User: The target is a YceI family protein from Cytophagales: MTIIFNYLFTQTRDGFITRVPVRIQAGGLLEKGINLDTFNLNGVDLHQWMGKSLDVDIEGGIYSISGLADQ
The starting design is an antibody Fv: VH: QVQLVQSGAEVKKPGSSVKVSCKASGGSIDHSLFSWVRQAPGQGLEYLGYILVVFGKTNYNEKFKGRVTITADKSTSTAYMELSSLRSEDTAVYYCARKDLSSAESGGNMDVWGQGTMVTVSS VL: DVVMTQSPLSLPVTLGQPASISCRSSQSLLKSNGINYLNWFQQRPGQSPRRLIYKASNRDSGVPDRFSGSGSGTDFTLKISRVEAEDVGVYYCMQDRQDPWTFGQGTKLEIK

Structure prediction before any mutation:
């Protein structure tokens, strides 16, 4: 399904905070409320995803992001 | 376990609107995705859209964008679909279906369906 | 939109014989996570649809083991090893890989 980045992350001054449990591509589980003080996680610059639609699967309460939507 | 009970059949005039309800029994809908699907008499299934309840986030089939509105009320465990500017070709049975997002075992999409709501659009 | 094409559209089957329904998608339903986003539904006469198979090959709880799903990418099959009288109805494949989600046209299974 398609979910806009800002539903899953809150922007902070120094990075982002997860709003739900997420998994970025093949990366490990990031629990809700984890502070991500870098913009490049698992080869992904999260700043590049801001305001954009993501390709997401939701299972077991985990939001698994495979990349940008709109291919 | 979870049951989806829809509102009763409706007869509508062209140009009016209809709002169908879908009540989930057996707990909170916070971790649910509700989809709406219709079936015209003797025809196949057609997807209308969904709501991701936790965010109130909707997604609509472009064919119906501008005429369909999907909402949810967590306090009553009820999802709604409203279709406006009704035409005779909107005569169909309207189904709600659920995906449980909290299951650790992947259950996939539309694992539970409502009984359907017949909407007849006629002069 | 991803177009879902079922064949056959009408399937008369002798009781106790196998049945096979093909579903083809205009785009791959396989994601990089190894999952095919393909579902099979059964609609008995006068009833709501009931899911049989999810993620191409996973049988739902309470679905008889004579039903099986297979395939990957763009080609999928639903098989009934021995058709019973209760299997009469219309079978639909559906993709949930890409918005909007789309159904096949349906395959009407009848006992001849």
């Amino acid at each position: 399904m398609t979910i806009i980045f800002n539903y899953l992350f809150t922007q902070t001054r120094d990075g982002f905070i997860t709003r739900v449990p997420v998994r970025i591509q093949a990366g490990g589980l990031l629990e809700k409320g984890i502070n991500l003080d870098t913009f490049n996680l698992n080869g992904v610059d999260l700043h590049q995803w801001m305001g954009k639609s993501l390709d997401v699967d939701i299972e077991g309460g985990i939001y698994s992001i495979s990349g940008l939507a709109d291919q | 376990q979870v049951q989806l009970v829809q509102s009763g059949a409706e007869v509508k005039k062209p140009g009016s609107s209809v709002k169908v309800s879908c009540k989930a029994s057996g707990g909170s809908i916070d971790h649910s995705l509700f989809s709406w699907v219709r079936q015209a008499p003797g025809q196949g299934l057609e997807y209308l859209g969904y709501i991701l309840v936790v965010f109130g986030k909707t997604n609509y089939n472009e064919k119906f964008k501008g005429r369909v509105t999907i909402t949810a009320d967590k306090s009553t465990s009820t999802a709604y679909m409203e279709l406006s500017s009704l035409r005779s070709e909107d005569t169909a049975v309207y189904y709600c279906a659920r995906k449980d997002l909290s299951s650790a075992e992947s259950g996939g999409n539309m694992d539970v369906w409502g009984q359907g709501t017949m909407v007849t659009v006629s002069s | 939109d991803v177009v879902m094409t079922q064949s056959p559209l009408s399937l008369p089957v002798t009781l106790g014989q196998p049945a096979s329904i093909s579903c083809r998608s205009s785009q791959s339903l396989l994601k990089s996570n190894g999952i095919n986003y393909l579902n099979w539904f059964q609609q008995r006469p006068g009833q709501s649809p009931r899911r049989l198979i999810y993620k191409a090959s996973n049988r739902d709880s309470g679905v008889p083991d004579r039903f099986s799903g297979s395939g990957s990418g763009t080609d999928f099959t639903l098989k009934i090893s021995r058709v019973e009288a209760e299997d009469v109805g219309v079978y639909y494949c559906m993709q949930d890989r890409q918005d909007p989600w789309t159904f096949g046209q349906g395959t009407k299974l009848e006992i001849k």
How does it sit on the target?

Expert: All structures and outcomes here are computed predictions, untested by experiment. HC and LC mark the binder's heavy and light chains, each numbered sequentially.

HC Phe55 nestles among target Tyr7, Leu8, Val20 and Tyr63, while HC Lys57 lies against Tyr7 and hydrogen-bonds to the Thr2 backbone. HC Leu33 meets target Met1, and HC Leu52 and Leu101 meet target Ile58. The backbones of HC Leu101 and Ser103 bond to the target's Gly60–Gly61 loop, and HC Ser106 bonds to target Glu59.

The light chain faces acidic residues. Salt bridges join LC Lys31 to target Asp55 and Asp57, LC Lys55 to Glu59, and LC Arg97 to Asp55. LC Tyr37 hydrogen-bonds to target Asp57.

User: What does HC Phe55→Met/HC Leu101→Phe/LC Lys55→Phe do?

Expert: It gives a predicted loss against the start. The candidate cannot be placed reliably, so its contacts are unknown. It alters hydrophobic packing residues and removes the charge facing target Glu59, and any of these might contribute.

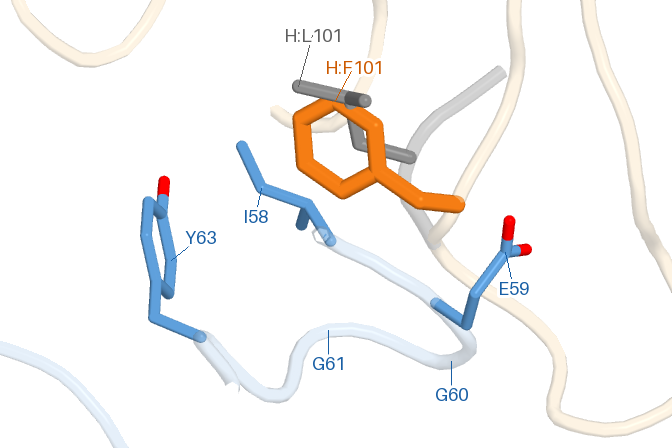
HC Leu101→Phe is shown with the old side chain gray, the new one orange, and target Ile58, Glu59, Gly60, Gly61 and Tyr63 blue. Here and below, any dashes link polar atoms that lie close in one sampled model; the text follows the consensus of the predictions, so the two can differ.

User: And HC Leu52→Val/HC Leu101→Phe/HC Ser102→Ala?

Expert: The predicted loss is large, and no dependable pose emerges. Reshaping the leucines against target Ile58 may spoil the fit, but the mutations cannot be judged separately.

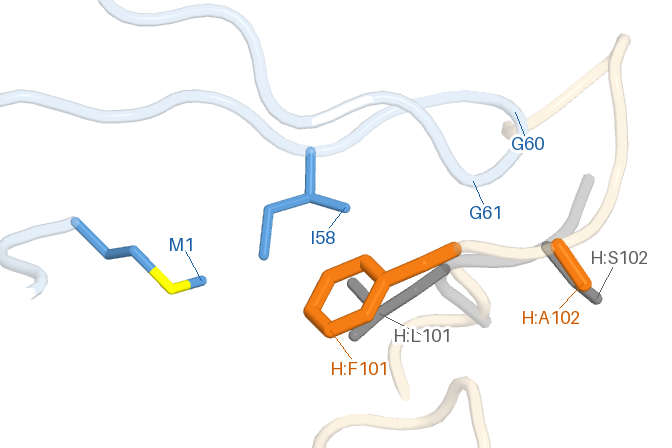
HC Leu101→Phe/HC Ser102→Ala appears with target Met1, Ile58, Gly60 and Gly61.

User: What about HC Ser102→Arg?

Expert: The prediction is essentially unchanged, so the start remains the best design so far. Arginine, like serine, only grazes target Gly60 and Gly61, and HC Ser106 loses its bond to Glu59.

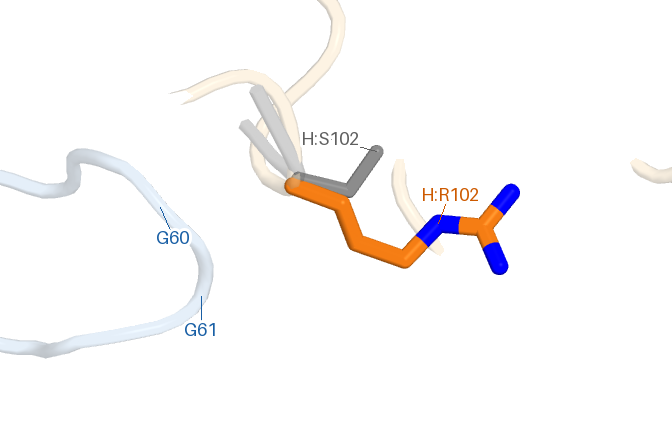
HC Ser102→Arg sits beside target Gly60 and Gly61.

User: How does HC Tyr50→Val/HC Leu52→Met/HC Phe55→Val fare?

Expert: It suffers a large predicted loss. HC Tyr50 only brushes the target in the starting design, whereas Leu52 and Phe55 supply packing. Losing that packing is a plausible cause, though the candidate's placement is too uncertain to tell.

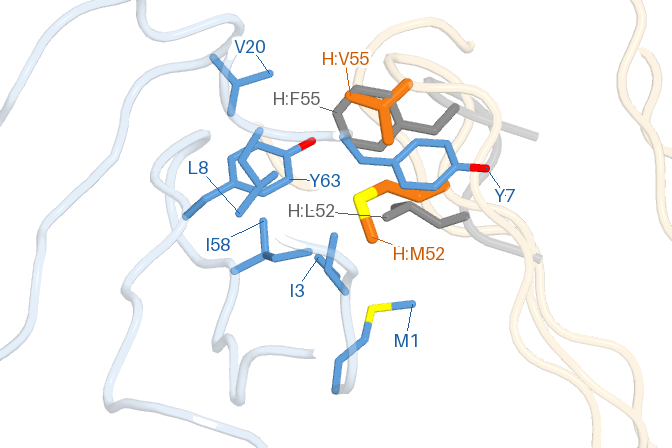
HC Phe55→Val/HC Leu52→Met is drawn with target residues including Tyr7, Leu8, Val20, Ile58 and Tyr63.

User: And HC Lys57→Met?

Expert: A predicted gain makes this the best design so far. Methionine gives up the bond to target Thr2, keeps Tyr7 and adds Ile3, while HC Ser103 and Ser106 lose their hydrogen bonds. An uncharged side chain may suit this hydrophobic patch better than lysine.

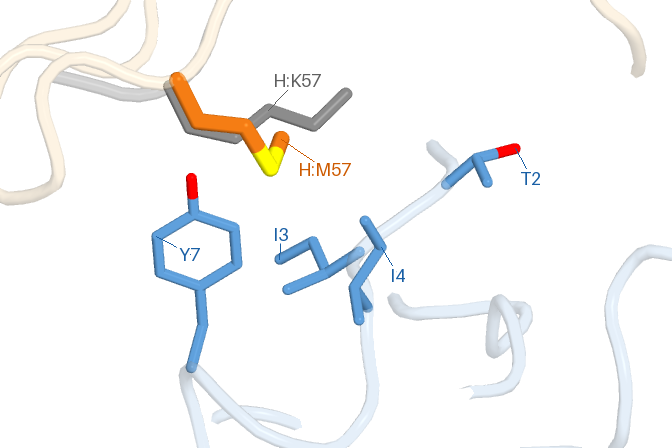
HC Lys57→Met faces target Thr2, Ile3, Ile4 and Tyr7.

User: With HC Met57 carried forward, what does LC Ile35→Asn do?

Expert: It makes no appreciable predicted difference and is not kept. Neither side chain holds a lasting contact with the target here.

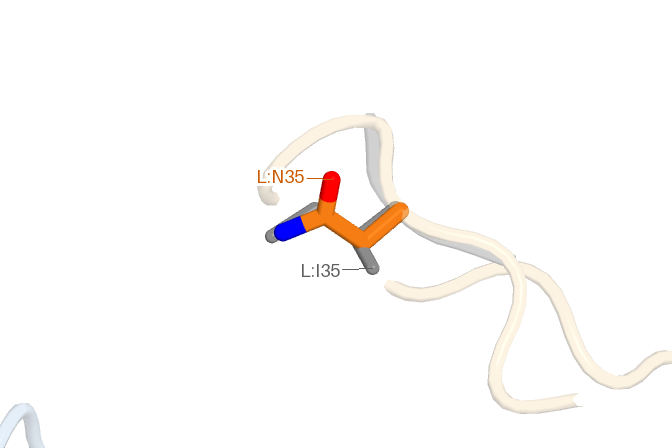
LC Ile35→Asn is shown with no target residue close enough to draw.

User: What about HC Phe55→Ile?

Expert: This is a predicted loss. Isoleucine reaches target Ile3 and Tyr7 but lets go of Leu8, Val20 and Tyr63, suggesting that it cannot span the patch as the ring does. HC Ser103 regains its backbone bond, while LC Arg97 loses its salt bridge.

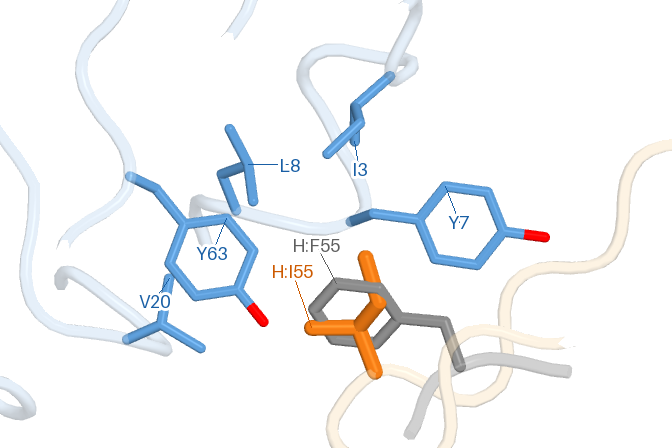
HC Phe55→Ile appears among target Ile3, Tyr7, Leu8, Val20 and Tyr63.

User: And LC Asp99→Gln?

Expert: The mutation brings a predicted loss. Aspartate hydrogen-bonds to target Thr2, whereas the longer, neutral glutamine finds no stable partner. HC Phe55 also slips off target Val20, and a new bond from LC Asn33 to target Asp57 apparently does not compensate.

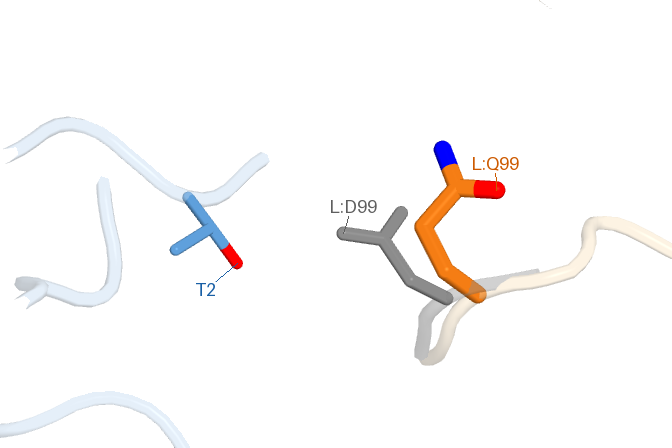
LC Asp99→Gln is shown beside target Thr2.

User: What happens with HC Met57→Lys/LC Leu30→Val/LC Lys31→Arg?

Expert: A large predicted loss follows. The restored HC lysine keeps target Tyr7 but loses Ile3. LC Arg31 rests against target Asp55 and bonds to the Val56 backbone instead of forming salt bridges. LC position 30 makes no sustained contact either way. Undoing the earlier gain probably explains part of the drop.

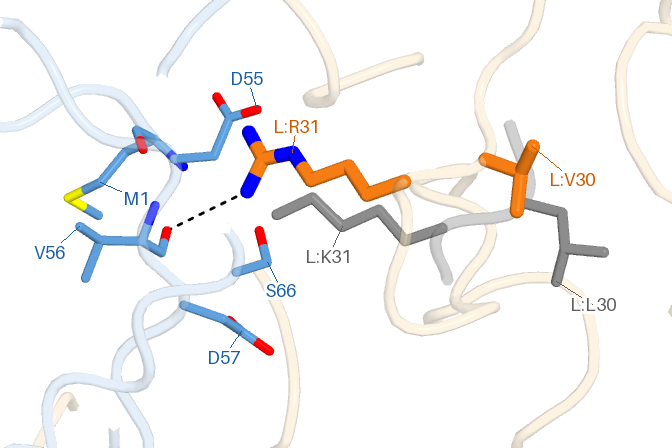
LC Lys31→Arg/LC Leu30→Val appears with target Met1, Asp55, Val56, Asp57 and Ser66.

User: And HC Met57→Thr?

Expert: The candidate is predicted to be about level, so methionine stays. Threonine touches target Tyr7 without Ile3, and HC Phe55 loses Val20. This suggests that shedding lysine's charge matters more than reaching Ile3.

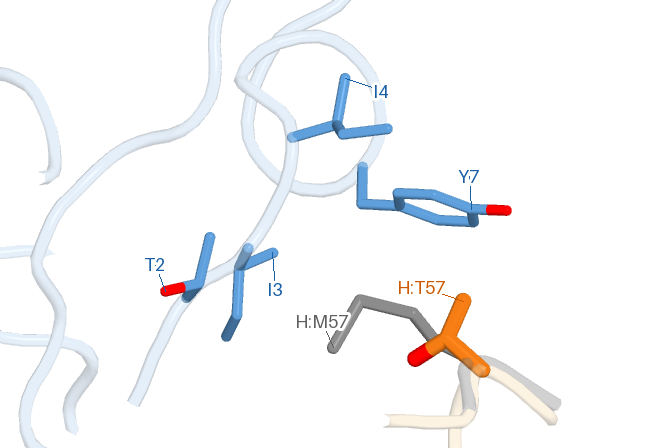
HC Met57→Thr faces target Thr2, Ile3, Ile4 and Tyr7.

User: How about LC Lys31→Ile?

Expert: It comes out as a predicted loss. Isoleucine cannot form lysine's salt bridges and only skims target Asp55 and Ser66. Elsewhere, LC Lys55 picks up target Asp57, HC Tyr50 meets Met1 and HC Ser103 bonds to Gly60, while HC Leu52 leaves Ile58. A bulky hydrophobic group may sit poorly by the acidic surface.

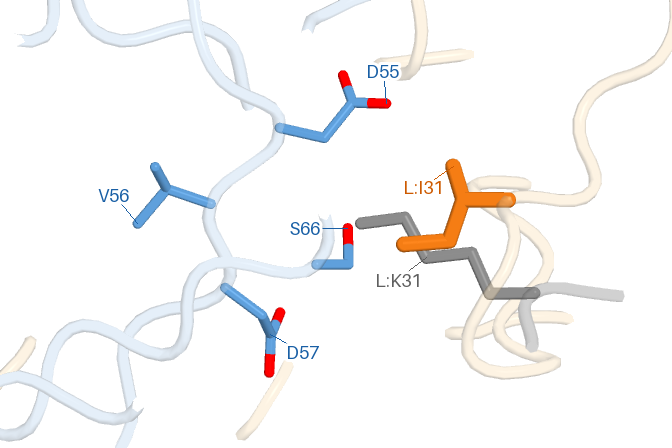
LC Lys31→Ile is drawn with target Asp55, Val56, Asp57 and Ser66.

User: What does HC Phe55→Val do on its own?

Expert: It causes a large predicted loss. Valine retains only target Tyr7, and LC Arg97 loses its bridge to Asp55. The decline from phenylalanine through isoleucine to valine suggests that this patch needs filling.

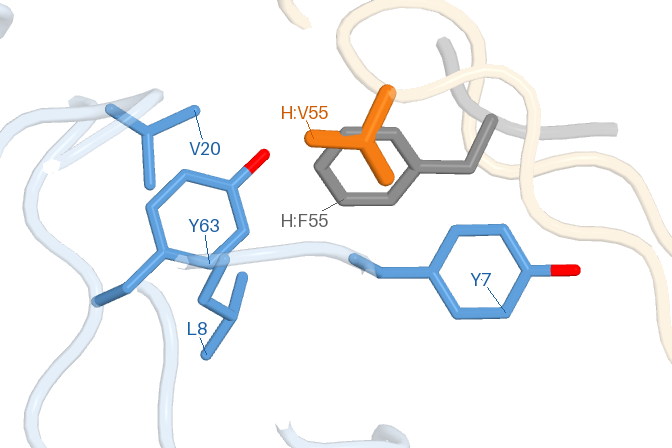
HC Phe55→Val appears with target Tyr7, Leu8, Val20 and Tyr63.

User: And HC Tyr50→Arg/HC Leu52→Gly/HC Leu101→Tyr?

Expert: This candidate shows a large predicted loss, with no trustworthy pose to explain it. Possible causes are a new charge near target Met1, a missing side chain beside Ile58, and a bulky ring by the glycine loop.

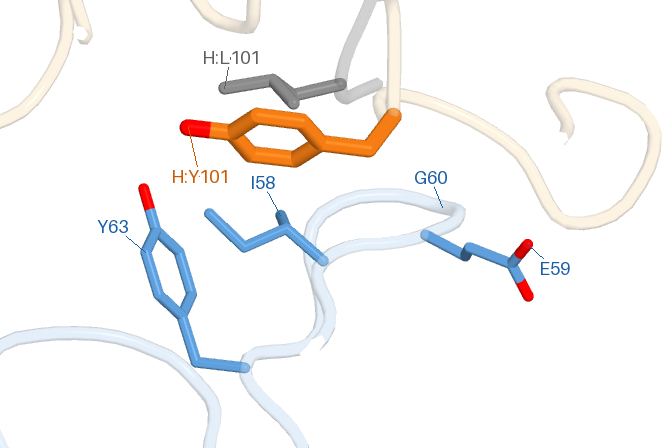
HC Leu101→Tyr is laid onto the earlier design's pose, beside target Ile58, Glu59, Gly60 and Tyr63.

User: What about LC Asp99→Arg?

Expert: The result is a predicted loss. Arginine still bonds to target Thr2 and also leans against it, but HC Phe55 loses Val20 and LC Arg97 loses Asp55. Since glutamine also disturbs the Val20 contact, aspartate may help position the wider interface.

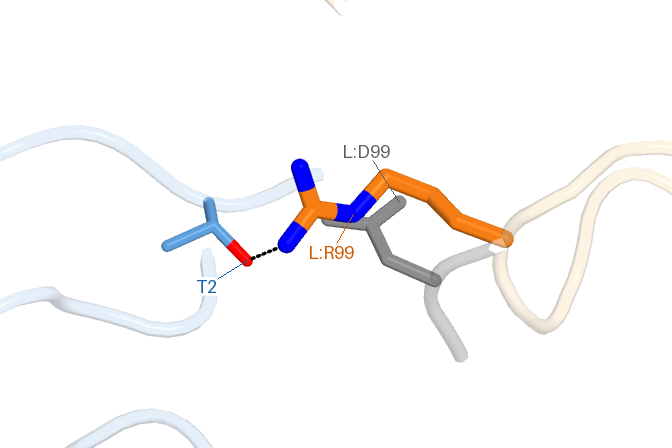
LC Asp99→Arg is shown beside target Thr2.

User: How does HC Val54→Ile/HC Met57→Phe/HC Leu101→His fare?

Expert: It yields a predicted loss, which the contacts do not explain. HC Ile54 still only grazes target Tyr63, HC Phe57 spreads across Thr2, Ile3, Ile4 and Tyr7, and HC Tyr50 gains Met1. HC His101 preserves leucine's contacts.

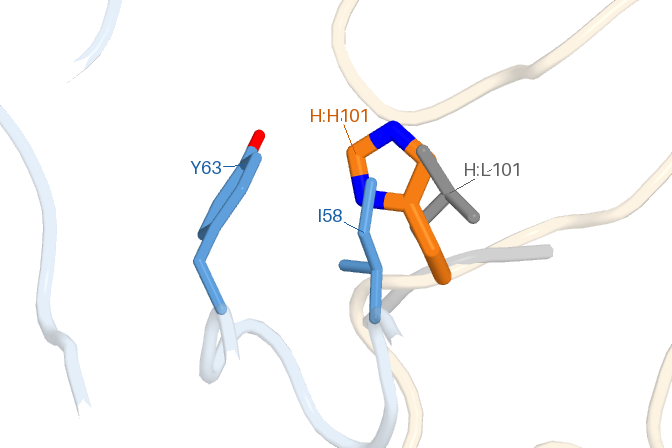
HC Leu101→His sits near target Ile58 and Tyr63.

User: And HC Ser102→Arg/HC Asn109→Leu/LC Lys31→Ala?

Expert: Together they give a predicted gain, and all are carried forward. HC Arg102 settles against target Gly61, while HC Leu109 and LC Ala31 make no persistent contact. LC Lys55 takes over target Asp57, HC Tyr50 meets Met1 and HC Ser103 bonds to Gly60. The bridges to target Asp55 disappear, as does the HC Leu52 contact with Ile58.

Much of this rearrangement also accompanies LC Lys31→Ile, so it cannot alone explain the gain, and no single mutation can take the credit.

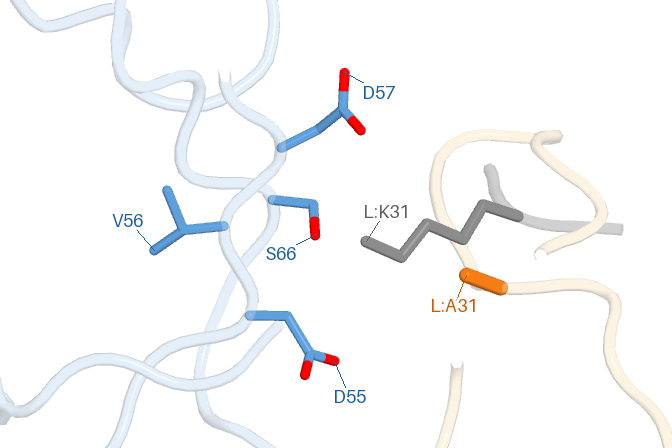
LC Lys31→Ala is drawn with target Asp55, Val56, Asp57 and Ser66.

User: From there, what does HC Leu101→Asp do?

Expert: It produces a large predicted loss. Aspartate gives up the packing against target Ile58 and the backbone bond to Gly61, and HC Ser103 loses Gly60. HC His31 gains contacts with target Gly61 and Tyr63, but a short, charged side chain probably suits this hydrophobic spot poorly.

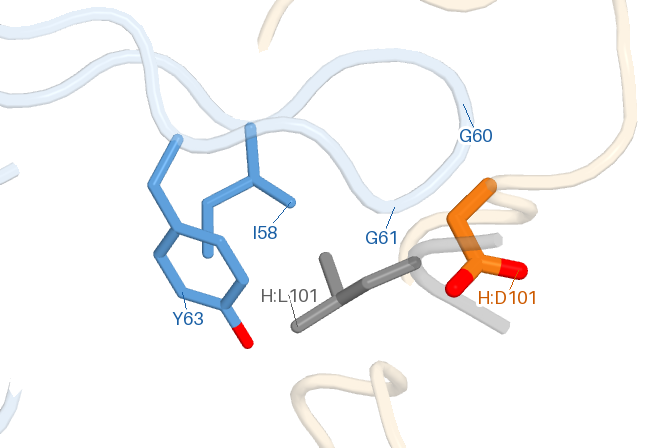
HC Leu101→Asp appears with target Ile58, Gly60, Gly61 and Tyr63.

User: Which design is best overall?

Expert: The one carrying HC Lys57→Met/HC Ser102→Arg/HC Asn109→Leu/LC Lys31→Ala. It shows a large predicted gain over the start, with moderate confidence in its modelled interface.

Its sequence is: VH: QVQLVQSGAEVKKPGSSVKVSCKASGGSIDHSLFSWVRQAPGQGLEYLGYILVVFGMTNYNEKFKGRVTITADKSTSTAYMELSSLRSEDTAVYYCARKDLRSAESGGLMDVWGQGTMVTVSS VL: DVVMTQSPLSLPVTLGQPASISCRSSQSLLASNGINYLNWFQQRPGQSPRRLIYKASNRDSGVPDRFSGSGSGTDFTLKISRVEAEDVGVYYCMQDRQDPWTFGQGTKLEIK

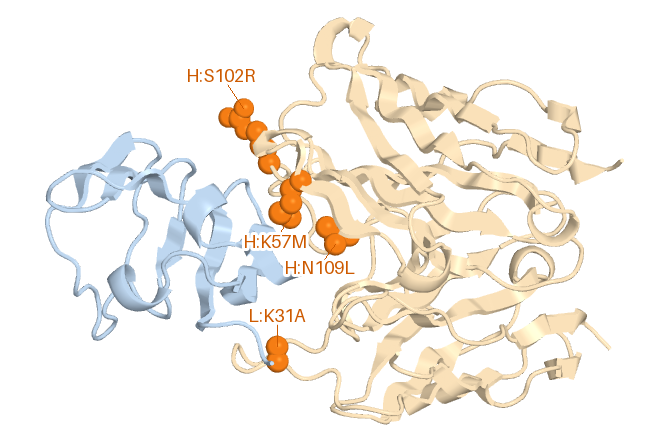
The whole complex shows the target in pale blue, the binder in pale orange, and side chains that differ from the start as orange spheres.

User: What does this target want from a binder?

Expert: The predictions favor phenylalanine at HC 55, spanning target Tyr7, Leu8, Val20 and Tyr63, and an uncharged methionine or threonine at HC 57 beside Tyr7. They favor leucine at HC 101 against target Ile58, with backbone bonds from HC 101 and 103 to the glycine loop. HC Leu33 and Tyr50 cover target Met1.

The acidic surface takes polar and positive partners: in the best design, LC Tyr37 bonds to target Asp57, LC Lys55 bridges Asp57 and Glu59, and LC Arg97 pairs with Asp70. Aspartate is preferred at LC 99, and alanine at LC 31 is supported only alongside its companion mutations.

The predictions argue against smaller aliphatic residues at HC 55, aspartate at HC 101, isoleucine at LC 31, and replacing several of the heavy chain's packing residues at once.